The binder covers a largely helical surface of a signal transduction histidine kinase from Conexibacter, where tryptophans, tyrosines and aliphatic side chains lie among many charged ones.

The target sequence, which may be one domain of the kinase: MTTFAADHDTDRQLRELDDRMRTAWEDYRSSISELAGPEYEDAELISWERLQHELHELDTERQRLVGAAAGDAGGNTSV

The starting binder, an antibody Fv: VH: EVQLVQSGAEVKKPGASVKVSCKASGYTFSVYLDHWVRQAPGQGLEWIGYIIARIGLTTYRRKFQGRVTMTADTSTSTVYMELSSLRSEDTAVYYCARFELDIEKDTLYEYWGQGTLVTVSS VL: DVQVTQSPSSLSASVGDRVTITCRSSQSVNTNTWGRSLSWYLHKPGKAPQLLIYEISNRASGVPDRFSGSGSGTDFTLTISSLQPEDFATYYCQQMRAHLLTFGQGTKVEIK

Co-folded model of the target and the binder:
Amino acid sequence: MTTFAADHDTDRQLRELDDRMRTAWEDYRSSISELAGPEYEDAELISWERLQHELHELDTERQRLVGAAAGDAGGNTSV
Amino acid sequence: EVQLVQSGAEVKKPGASVKVSCKASGYTFSVYLDHWVRQAPGQGLEWIGYIIARIGLTTYRRKFQGRVTMTADTSTSTVYMELSSLRSEDTAVYYCARFELDIEKDTLYEYWGQGTLVTVSS
Amino acid sequence: DVQVTQSPSSLSASVGDRVTITCRSSQSVNTNTWGRSLSWYLHKPGKAPQLLIYEISNRASGVPDRFSGSGSGTDFTLTISSLQPEDFATYYCQQMRAHLLTFGQGTKVEIK
């Protein structure tokens, strides 16, 4: 095992979660920009449901990655 | 609950830059944005922009585009607002504000820093 | 860009008076998922702004029921049914649209 395999893999996975989070927020913002009235209301509702679902999944996965790292050193799991 | 503590007052000369910090402590929900708002003497509240600290995503009011930069250091739970090419009209109290959403309860929480006075004078 | 205009810019009133402040936005206020489409803030010198009303008519936690908000479309009203000594402050309406915040210019409520 190289000196940075475990740390780099966890860091890489956390960065990938951050990239997904960025994409989710950008998609949400672009979906509602330039809209008004009923079109804005409809688009925001749909886009929010999508964003909320993705943010929940990302938070769950982040907790799993952090919990796994803490478990190797002495666990910390609370939801 | 979140507490936002801002850096201390600053005195700057025209043409300089200022960087104000805003450190969050306490419990934080996963969905939040950090706004910056200022109030110049005798003026109303003026929105500057926001940052989504976890991912560094920013939006600035057009008036400040090109002069403001917002950054975050998630390891210290701190966001920063830097304003360059300072002018006397930039003299103001600068506030950070965090808008947090508790997805489970569908409840928005709003927290404000204590404010940072920035004085720009010759 | 959204423009938000309050009326009046200032007013003088006595304890016990009914106070009405209006807010007009250049863009219609639509619901958003943050529940902050149109809000009212109280601001006193040396203190951070305080949320009073969110989403047009909902009182924030701890805000007395003498404060009420109403309106739709582009026109909104904050009413203080019986002014108290602690209510002398500057009031702001604030629209949030696409996460962008726009404050009105403020209404200063002064003691007569």
């Amino acid at each position: 095992m190289t000196t940075f395999a475990a740390d780099h893999d966890t860091d890489r996975q956390l960065r990938e979660l951050d990239d997904r989070m960025r994409t989710a927020w950008e998609d949400y913002r672009s979906s509602i920009s330039e809209l008004a009235g009923p079109e804005y209301e409809d688009a925001e509702l749909i886009s929010w449901e999508r964003l909320q679902h993705e943010l929940h999944e990302l938070d769950t996965e982040r907790q799993r990655l952090v919990g796994a790292a803490a478990g190797d050193a002495g666990g910390n799991t609370s939801v | 609950e979140v507490q936002l503590v801002q850096s201390g007052a600053e005195v700057k000369k025209p043409g300089a830059s200022v960087k104000v910090s805003c450190k969050a402590s306490g419990y934080t929900f996963s969905v939040y944005l950090d706004h910056w708002v200022r109030q110049a003497p005798g003026q109303g509240l003026e929105w500057i922009g926001y940052i989504i600290a976890r991912i560094g995503l920013t939006t600035y009011r057009r008036k400040f585009q090109g002069r403001v930069t917002m950054t975050a250091d998630t390891s210290t739970s701190t966001v920063y607002m830097e304003l360059s090419s300072l002018r006397s009209e930039d003299t103001a109290v600068y506030y950070c504000a965090r808008f947090e959403l508790d997805i489970e309860k569908d409840t928005l929480y709003e927290y404000w820093g204590q404010g940072t006075l920035v004085t720009v004078s010759s | 860009d959204v423009q938000v205009t309050q009326s009046p810019s200032s007013l003088s009133a006595s304890v016990g008076d009914r106070v009405t402040i209006t807010c007009r936005s250049s863009q219609s206020v639509n619901t958003n998922t943050w529940g902050r489409s149109l809000s009212w803030y109280l601001h006193k010198p040396g203190k951070a702004p305080q949320l009073l009303i969110y989403e047009i008519s909902n009182r924030a936690s701890g805000v007395p029921d003498r404060f009420s908000g109403s309106g739709s479309g582009t026109d909104f009203t904050l009413t203080i049914s019986s002014l108290q000594p602690e209510d002398f402050a500057t009031y702001y309406c604030q629209q949030m649209r696409a996460h962008l915040l726009t404050f009105g210019q403020g209404t200063k409520v002064e003691i007569k």

Nothing here is measured in a laboratory: structures and binding outcomes are all computed. Numbering runs sequentially along each chain shown. Binder residues are marked VH or VL, and unmarked residues belong to the target. Each trial is compared with the baseline, the best design up to that point.

VH Arg54, in CDR-H2, rests against Met21 and Arg62, close to the latter's positive charge. Would the VH R54K variant outcompete the starting design for the target?

Prediction: No, plausibly it would lose. The lysine forms a salt bridge with Asp18, but gives up the packing and stays near Arg62, while VL Arg97 loses its hydrogen bond to the Leu35 backbone. Which change matters is unclear.

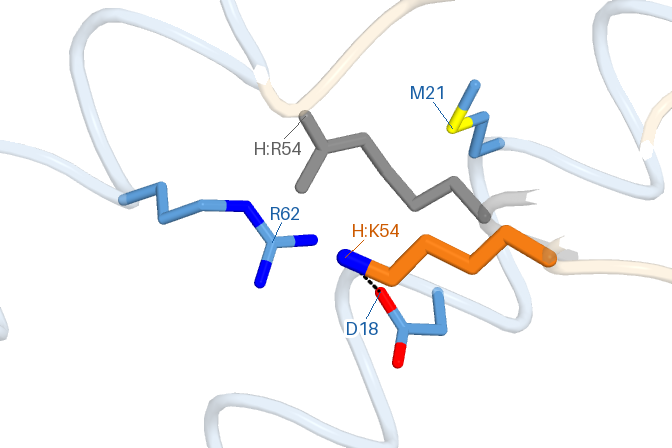
VH R54K beside Asp18, Met21 and Arg62, with the old side chain gray, the new one orange and target residues blue. In every panel, a dashed line is a polar contact in that particular model; the discussion ignores those that don't recur across predictions.

VL His99, in CDR-L3, lies against Tyr28. Which better describes the VL H99F variant: a stronger binder than the baseline, or a weaker one?

Prediction: A stronger binder, and the mutation is carried forward. Phenylalanine keeps Tyr28 and also reaches Trp25, which trades its contact with VH Ile55 for one with VH Leu101. A nonpolar ring probably suits these aromatic neighbours better than the polar imidazole does.

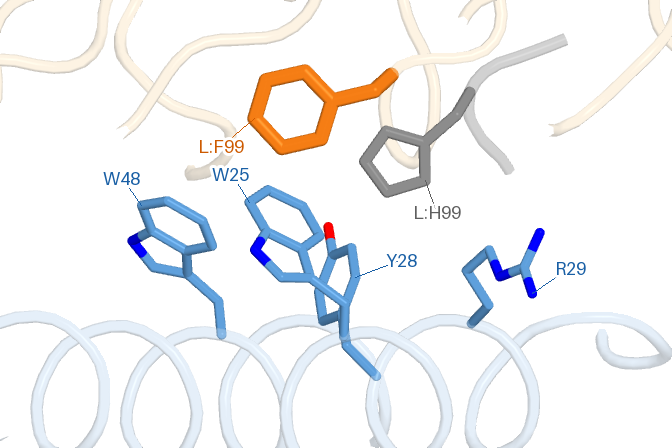
VL H99F with Trp25, Tyr28, Arg29 and Trp48.

In CDR-H2, VH Tyr50 grazes Arg29, and VH Arg54 still leans on Met21 and Arg62. Could VH Y50R + R54Y give the binder a tighter hold?

Prediction: No, a looser hold. The binder adopts a different pose, with VH Arg50 hydrogen bonding to Tyr40 and VH Tyr54 against Trp25. This trial alone cannot divide the blame between the mutations.

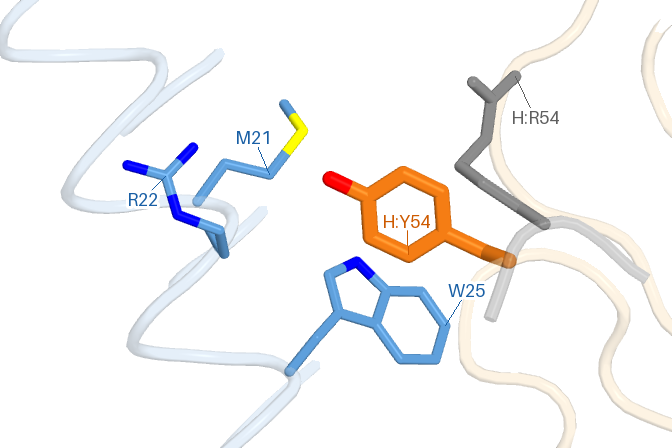
VH R54Y near Met21, Arg22 and Trp25, with the old binder laid onto the new pose.

VL Thr33, in CDR-L1, hydrogen bonds to Glu44. If we swap in VL T33N, does the binder hold on any differently?

Prediction: Not really; it holds about as before, so threonine stays. Asparagine sits against Trp48 instead of bonding to Glu44, and VH Ile55 regains Trp25. The gains and the loss may simply cancel.

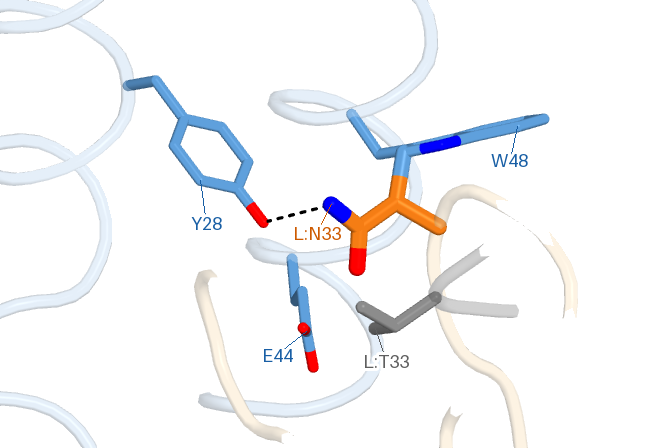
VL T33N with Tyr28, Glu44 and Trp48.

In CDR-L3, VL Arg97 hydrogen bonds to the Leu35 backbone and lies along Tyr40, while VL Ala98 touches Ile32. Does VL R97F + A98N favour or disfavour binding?

Prediction: It disfavours binding. Phenylalanine keeps Tyr40 but cannot donate the bond to Leu35. Asparagine hydrogen bonds to Tyr28 and Tyr40 and fits against Tyr28 and Ile32. However, the pose shifts, and although contacts form elsewhere, VH Leu57 loses Glu26, VH Leu101 loses Trp25 and VL Thr33 loses Glu44. The new bonds apparently do not repay the disturbance.

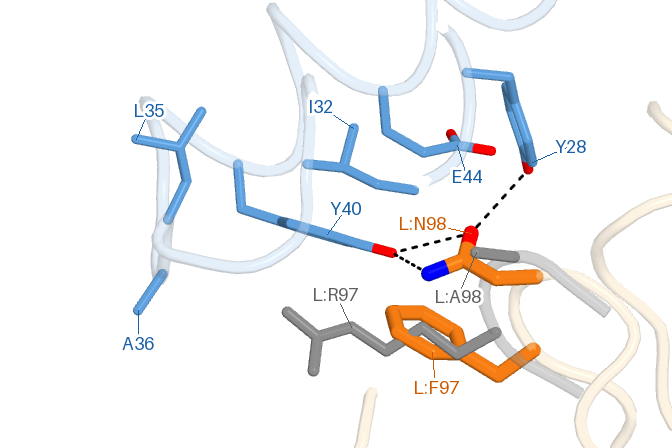
VL R97F + A98N with Tyr28, Ile32, Leu35 and Tyr40.

VH Ile55, in CDR-H2, nestles among Asp18, Met21 and Arg22, and its backbone hydrogen bonds to Arg22. Would the VH I55N variant outcompete the baseline?

Prediction: No, plausibly it would lose by a wide margin. No reliable pose emerges, so there are no new contacts to read. Asparagine is similar in size but polar, which suggests that this site needs hydrophobic contact with the methionine and the carbon portions of its charged neighbours.

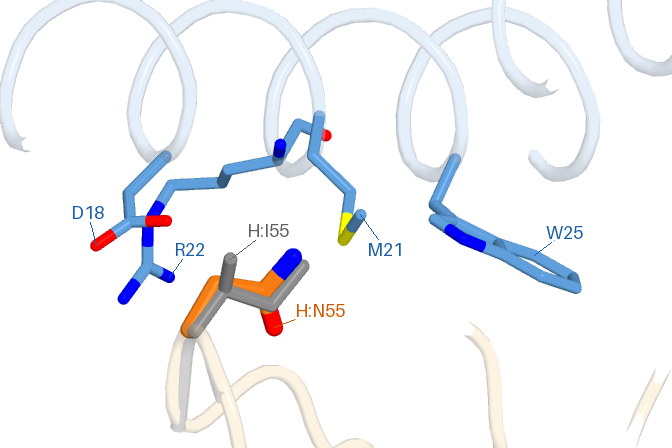
VH I55N with Asp18, Met21, Arg22 and Trp25.

In the same loop, VH Ile52 presses on Trp25 and VH Thr59 hydrogen bonds to Arg29. Is the VH I52Y + T59F variant a stronger binder than the baseline, or a weaker one?

Prediction: A far weaker one, which cannot be placed on the target with confidence. Two large rings may crowd the helix, and phenylalanine has no hydroxyl to offer Arg29. Either mutation, or both, could be responsible.

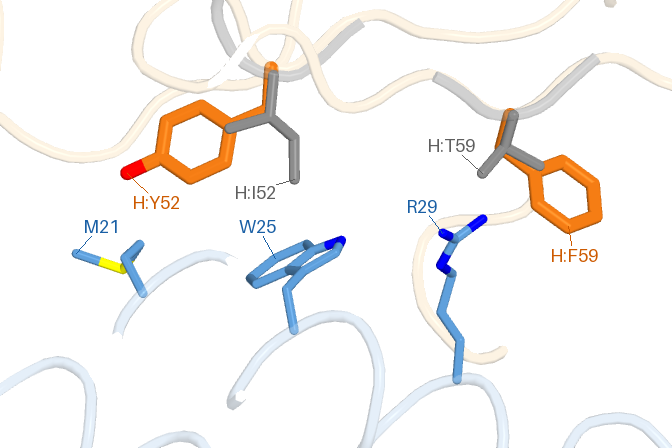
VH I52Y + T59F with Met21, Trp25 and Arg29.

Return to VH Tyr50 and its glancing contact with Arg29. Could VH Y50R on its own tighten the hold?

Prediction: No, the hold is looser. Again the arginine hydrogen bonds to Tyr40 in a different pose, so this mutation is enough to cause a loss without VH R54Y. Perhaps a positive charge is unwelcome near Arg29, or the tyrosine helps support the binding loops.

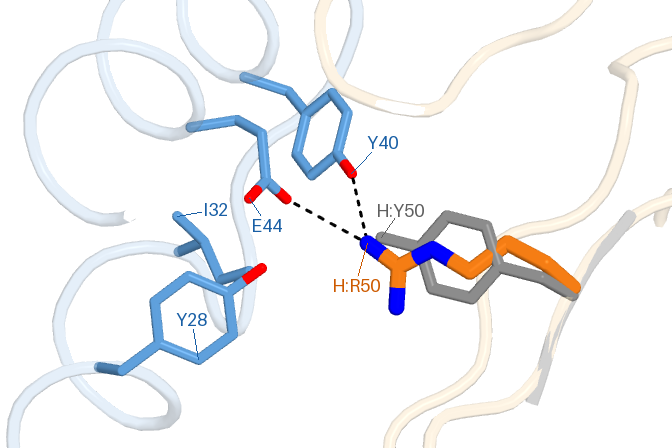
VH Y50R near Tyr28, Ile32, Tyr40 and Glu44, with the old binder laid onto the new pose.

VH Leu57, also in CDR-H2, spans Trp25, Glu26 and Arg29. If we swap in VH L57R, does the binder hold on any differently?

Prediction: Yes, it loses much of its hold, and no trustworthy pose remains. Glu26 might look like a partner for arginine, but Arg29 is only a helical turn away. Repulsion there and the loss of compact hydrophobic packing are likely causes.

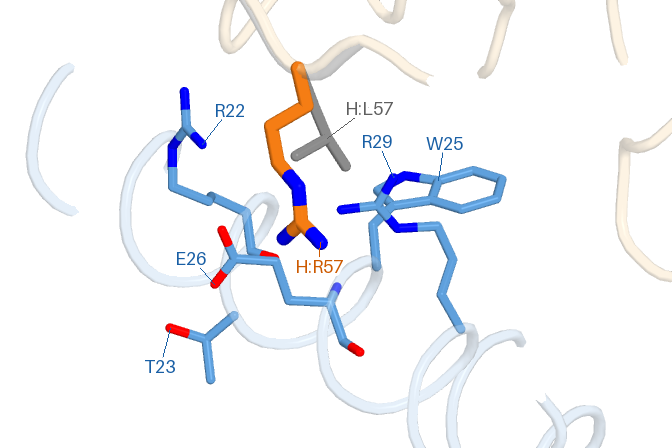
VH L57R near Trp25, Glu26 and Arg29, with the variant laid onto the baseline's pose.

VH Arg54 lies against Met21 and Arg62, and VL Asn32, in CDR-L1, touches Leu45. Does VH R54T + VL N32R favour or disfavour binding?

Prediction: It does neither, and the baseline stands. Threonine only brushes Asp18 and Met21 but removes the positive charge beside Arg62. VL Arg32 forms a salt bridge with Asp42, VL Asn30 gains a bond to the Glu41 backbone, and VH Leu57 loses Glu26. Better charge pairing may offset the lost packing, though the two mutations cannot be judged separately.

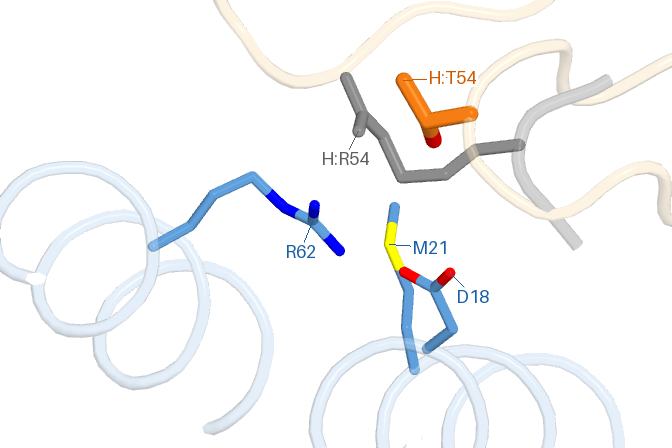
VH R54T with Asp18, Met21 and Arg62.

VL Gly35, in CDR-L1, makes no lasting contact with the target. Would the VL G35S variant outcompete the baseline?

Prediction: Yes, plausibly it would, and it becomes the new baseline. Serine hydrogen bonds to Glu44 and touches Trp48, while neighbouring VL Arg36 gains packing and a salt bridge with Glu44. VL Thr33 gives up its own bond to that glutamate, and some VH contacts around Trp25 and Glu26 rearrange. A small hydroxyl side chain seems to fill unused space, and may also steady the loop.

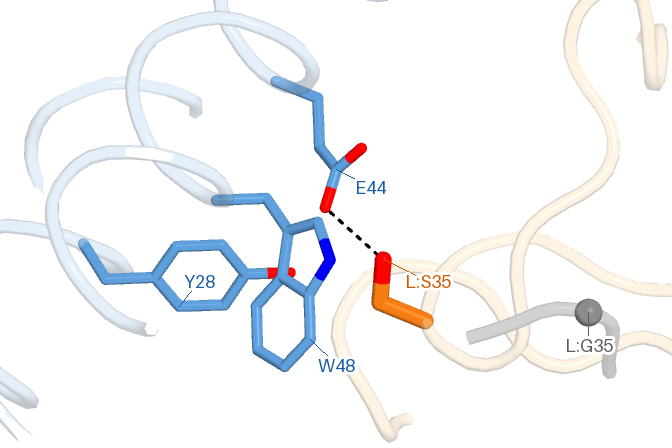
VL G35S near Tyr28, Glu44 and Trp48, with the old binder laid onto the new pose.

VL Ser28, earlier in that loop, just reaches Glu41. Which better describes the VL S28T variant: a stronger binder than the baseline, or a weaker one?

Prediction: Neither; it binds about equivalently, and serine stays. Threonine makes the same faint contact, so its extra methyl group probably has little to do at this edge. VL Asn30 loses its packing on Glu41 and VL Ala98 its backbone bond to Tyr40, without evident cost.

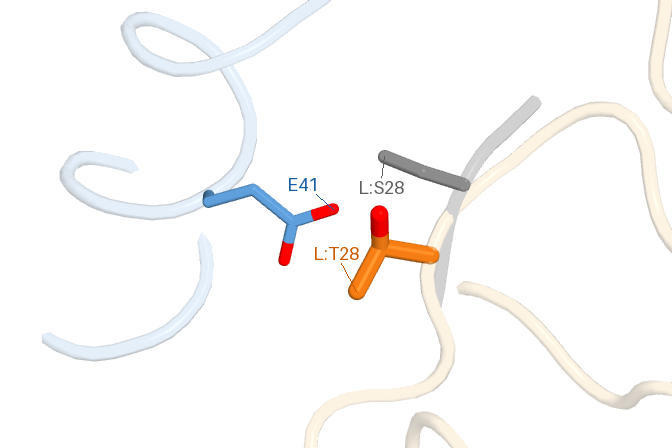
VL S28T beside Glu41.

Also in CDR-L1, VL Trp34 rests on Trp48. VL Arg36 forms salt bridges with Glu41 and Glu44, bonding to the backbone of the first and lying against the second. Could VL W34P + R36N give the binder a tighter hold?

Prediction: Yes, a tighter hold, and both mutations are kept. Proline only skims Trp48 and the salt bridges disappear, but asparagine hydrogen bonds to Tyr40 and Glu41 and sits against Tyr40. VL Thr31 now also packs against Glu41, bonding to it through both backbone and side chain. The loop may settle into a better fitting shape, although neither mutation can take the credit alone.

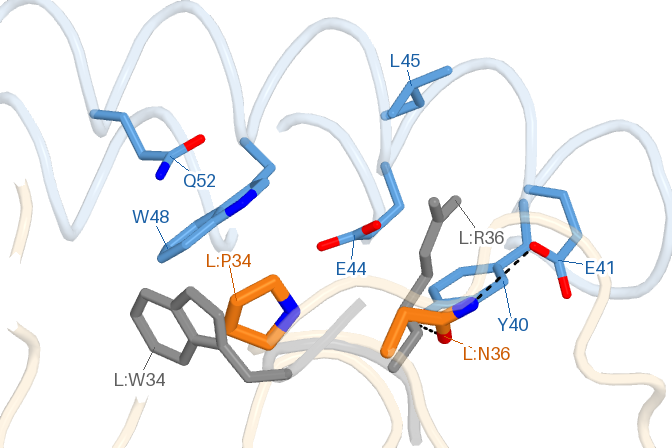
VL W34P + R36N with Tyr40, Glu41, Glu44 and Trp48.

Between those two positions, VL Ser35 still bonds to Glu44 and touches Trp48. If we swap in VL S35Y, does the binder hold on any differently?

Prediction: Yes, its hold weakens. Tyrosine lies against both residues and hydrogen bonds to Trp48 instead of Glu44. VL Asn36 switches its bond from Glu41 to Glu44, and Glu41 also loses its bond to the VL Asn30 backbone and its packing with VL Thr31. The bulky ring probably disturbs the loop's fit around Glu41.

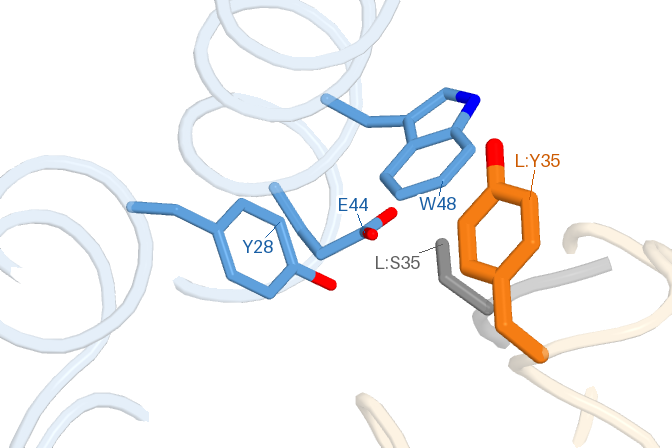
VL S35Y with Tyr28, Glu44 and Trp48.

Back in CDR-H2, VH Thr58 hydrogen bonds through its backbone to Arg29. Does VH T58R favour or disfavour binding?

Prediction: It does neither, so threonine remains. Arginine keeps the backbone bond and adds no contact, presumably because the side chain points away from the target.

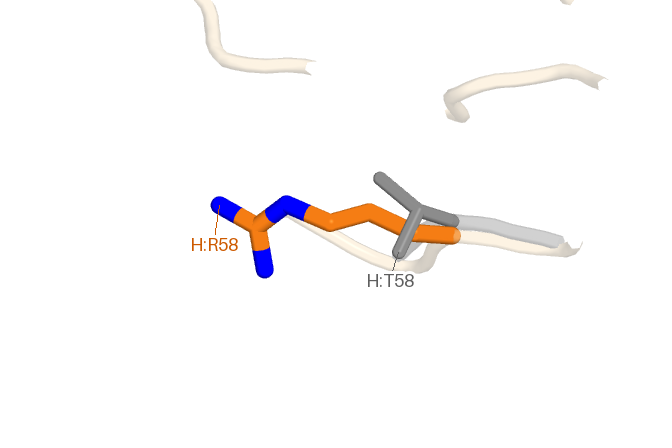
VH T58R, with no target residue close enough to be drawn.

The best design overall carries VL W34P + G35S + R36N + H99F, with VH unchanged. It has a confidently modelled interface and is predicted to bind far better than the start.

Its sequence: VH: EVQLVQSGAEVKKPGASVKVSCKASGYTFSVYLDHWVRQAPGQGLEWIGYIIARIGLTTYRRKFQGRVTMTADTSTSTVYMELSSLRSEDTAVYYCARFELDIEKDTLYEYWGQGTLVTVSS VL: DVQVTQSPSSLSASVGDRVTITCRSSQSVNTNTPSNSLSWYLHKPGKAPQLLIYEISNRASGVPDRFSGSGSGTDFTLTISSLQPEDFATYYCQQMRAFLLTFGQGTKVEIK

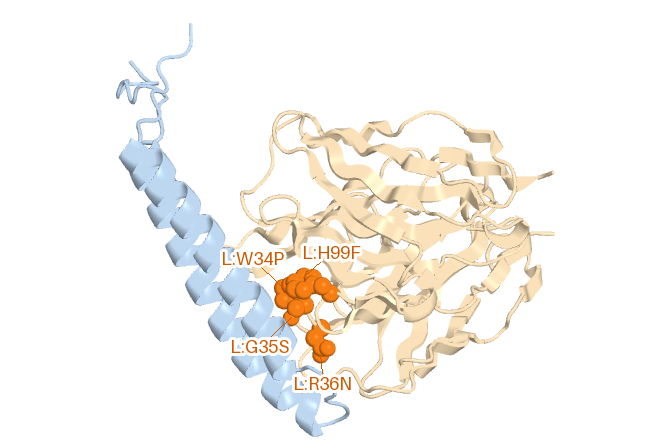
The whole final complex, target pale blue and binder pale orange, with the side chains that differ from the start as orange spheres.

So what does this target want from a binder? Along the helix from Asp18 to Arg29, the predictions favour aliphatic side chains at VH Ile55 and VH Leu57, together with the pairing of VH Ile52 on Trp25 and VH Thr59 bonded to Arg29. Among Trp25, Tyr28 and Trp48 they favour a nonpolar ring, VL Phe99, with VL Arg97 and VL Ala98 retained beside it. Around Tyr40, Glu41 and Glu44 they favour compact hydrogen bonding side chains: VL Ser35, and VL Asn36 in combination with VL Pro34.

The predictions argue against a polar replacement for VH Ile55, arginine at VH positions 50 or 57, large rings at VH positions 52 and 59 together, and bulk at VL position 35. Nor do they reward salt bridges as such: the lysine at VH position 54 gains one yet is expected to bind less well, while CDR-L1 gives its bridges up and is expected to bind better.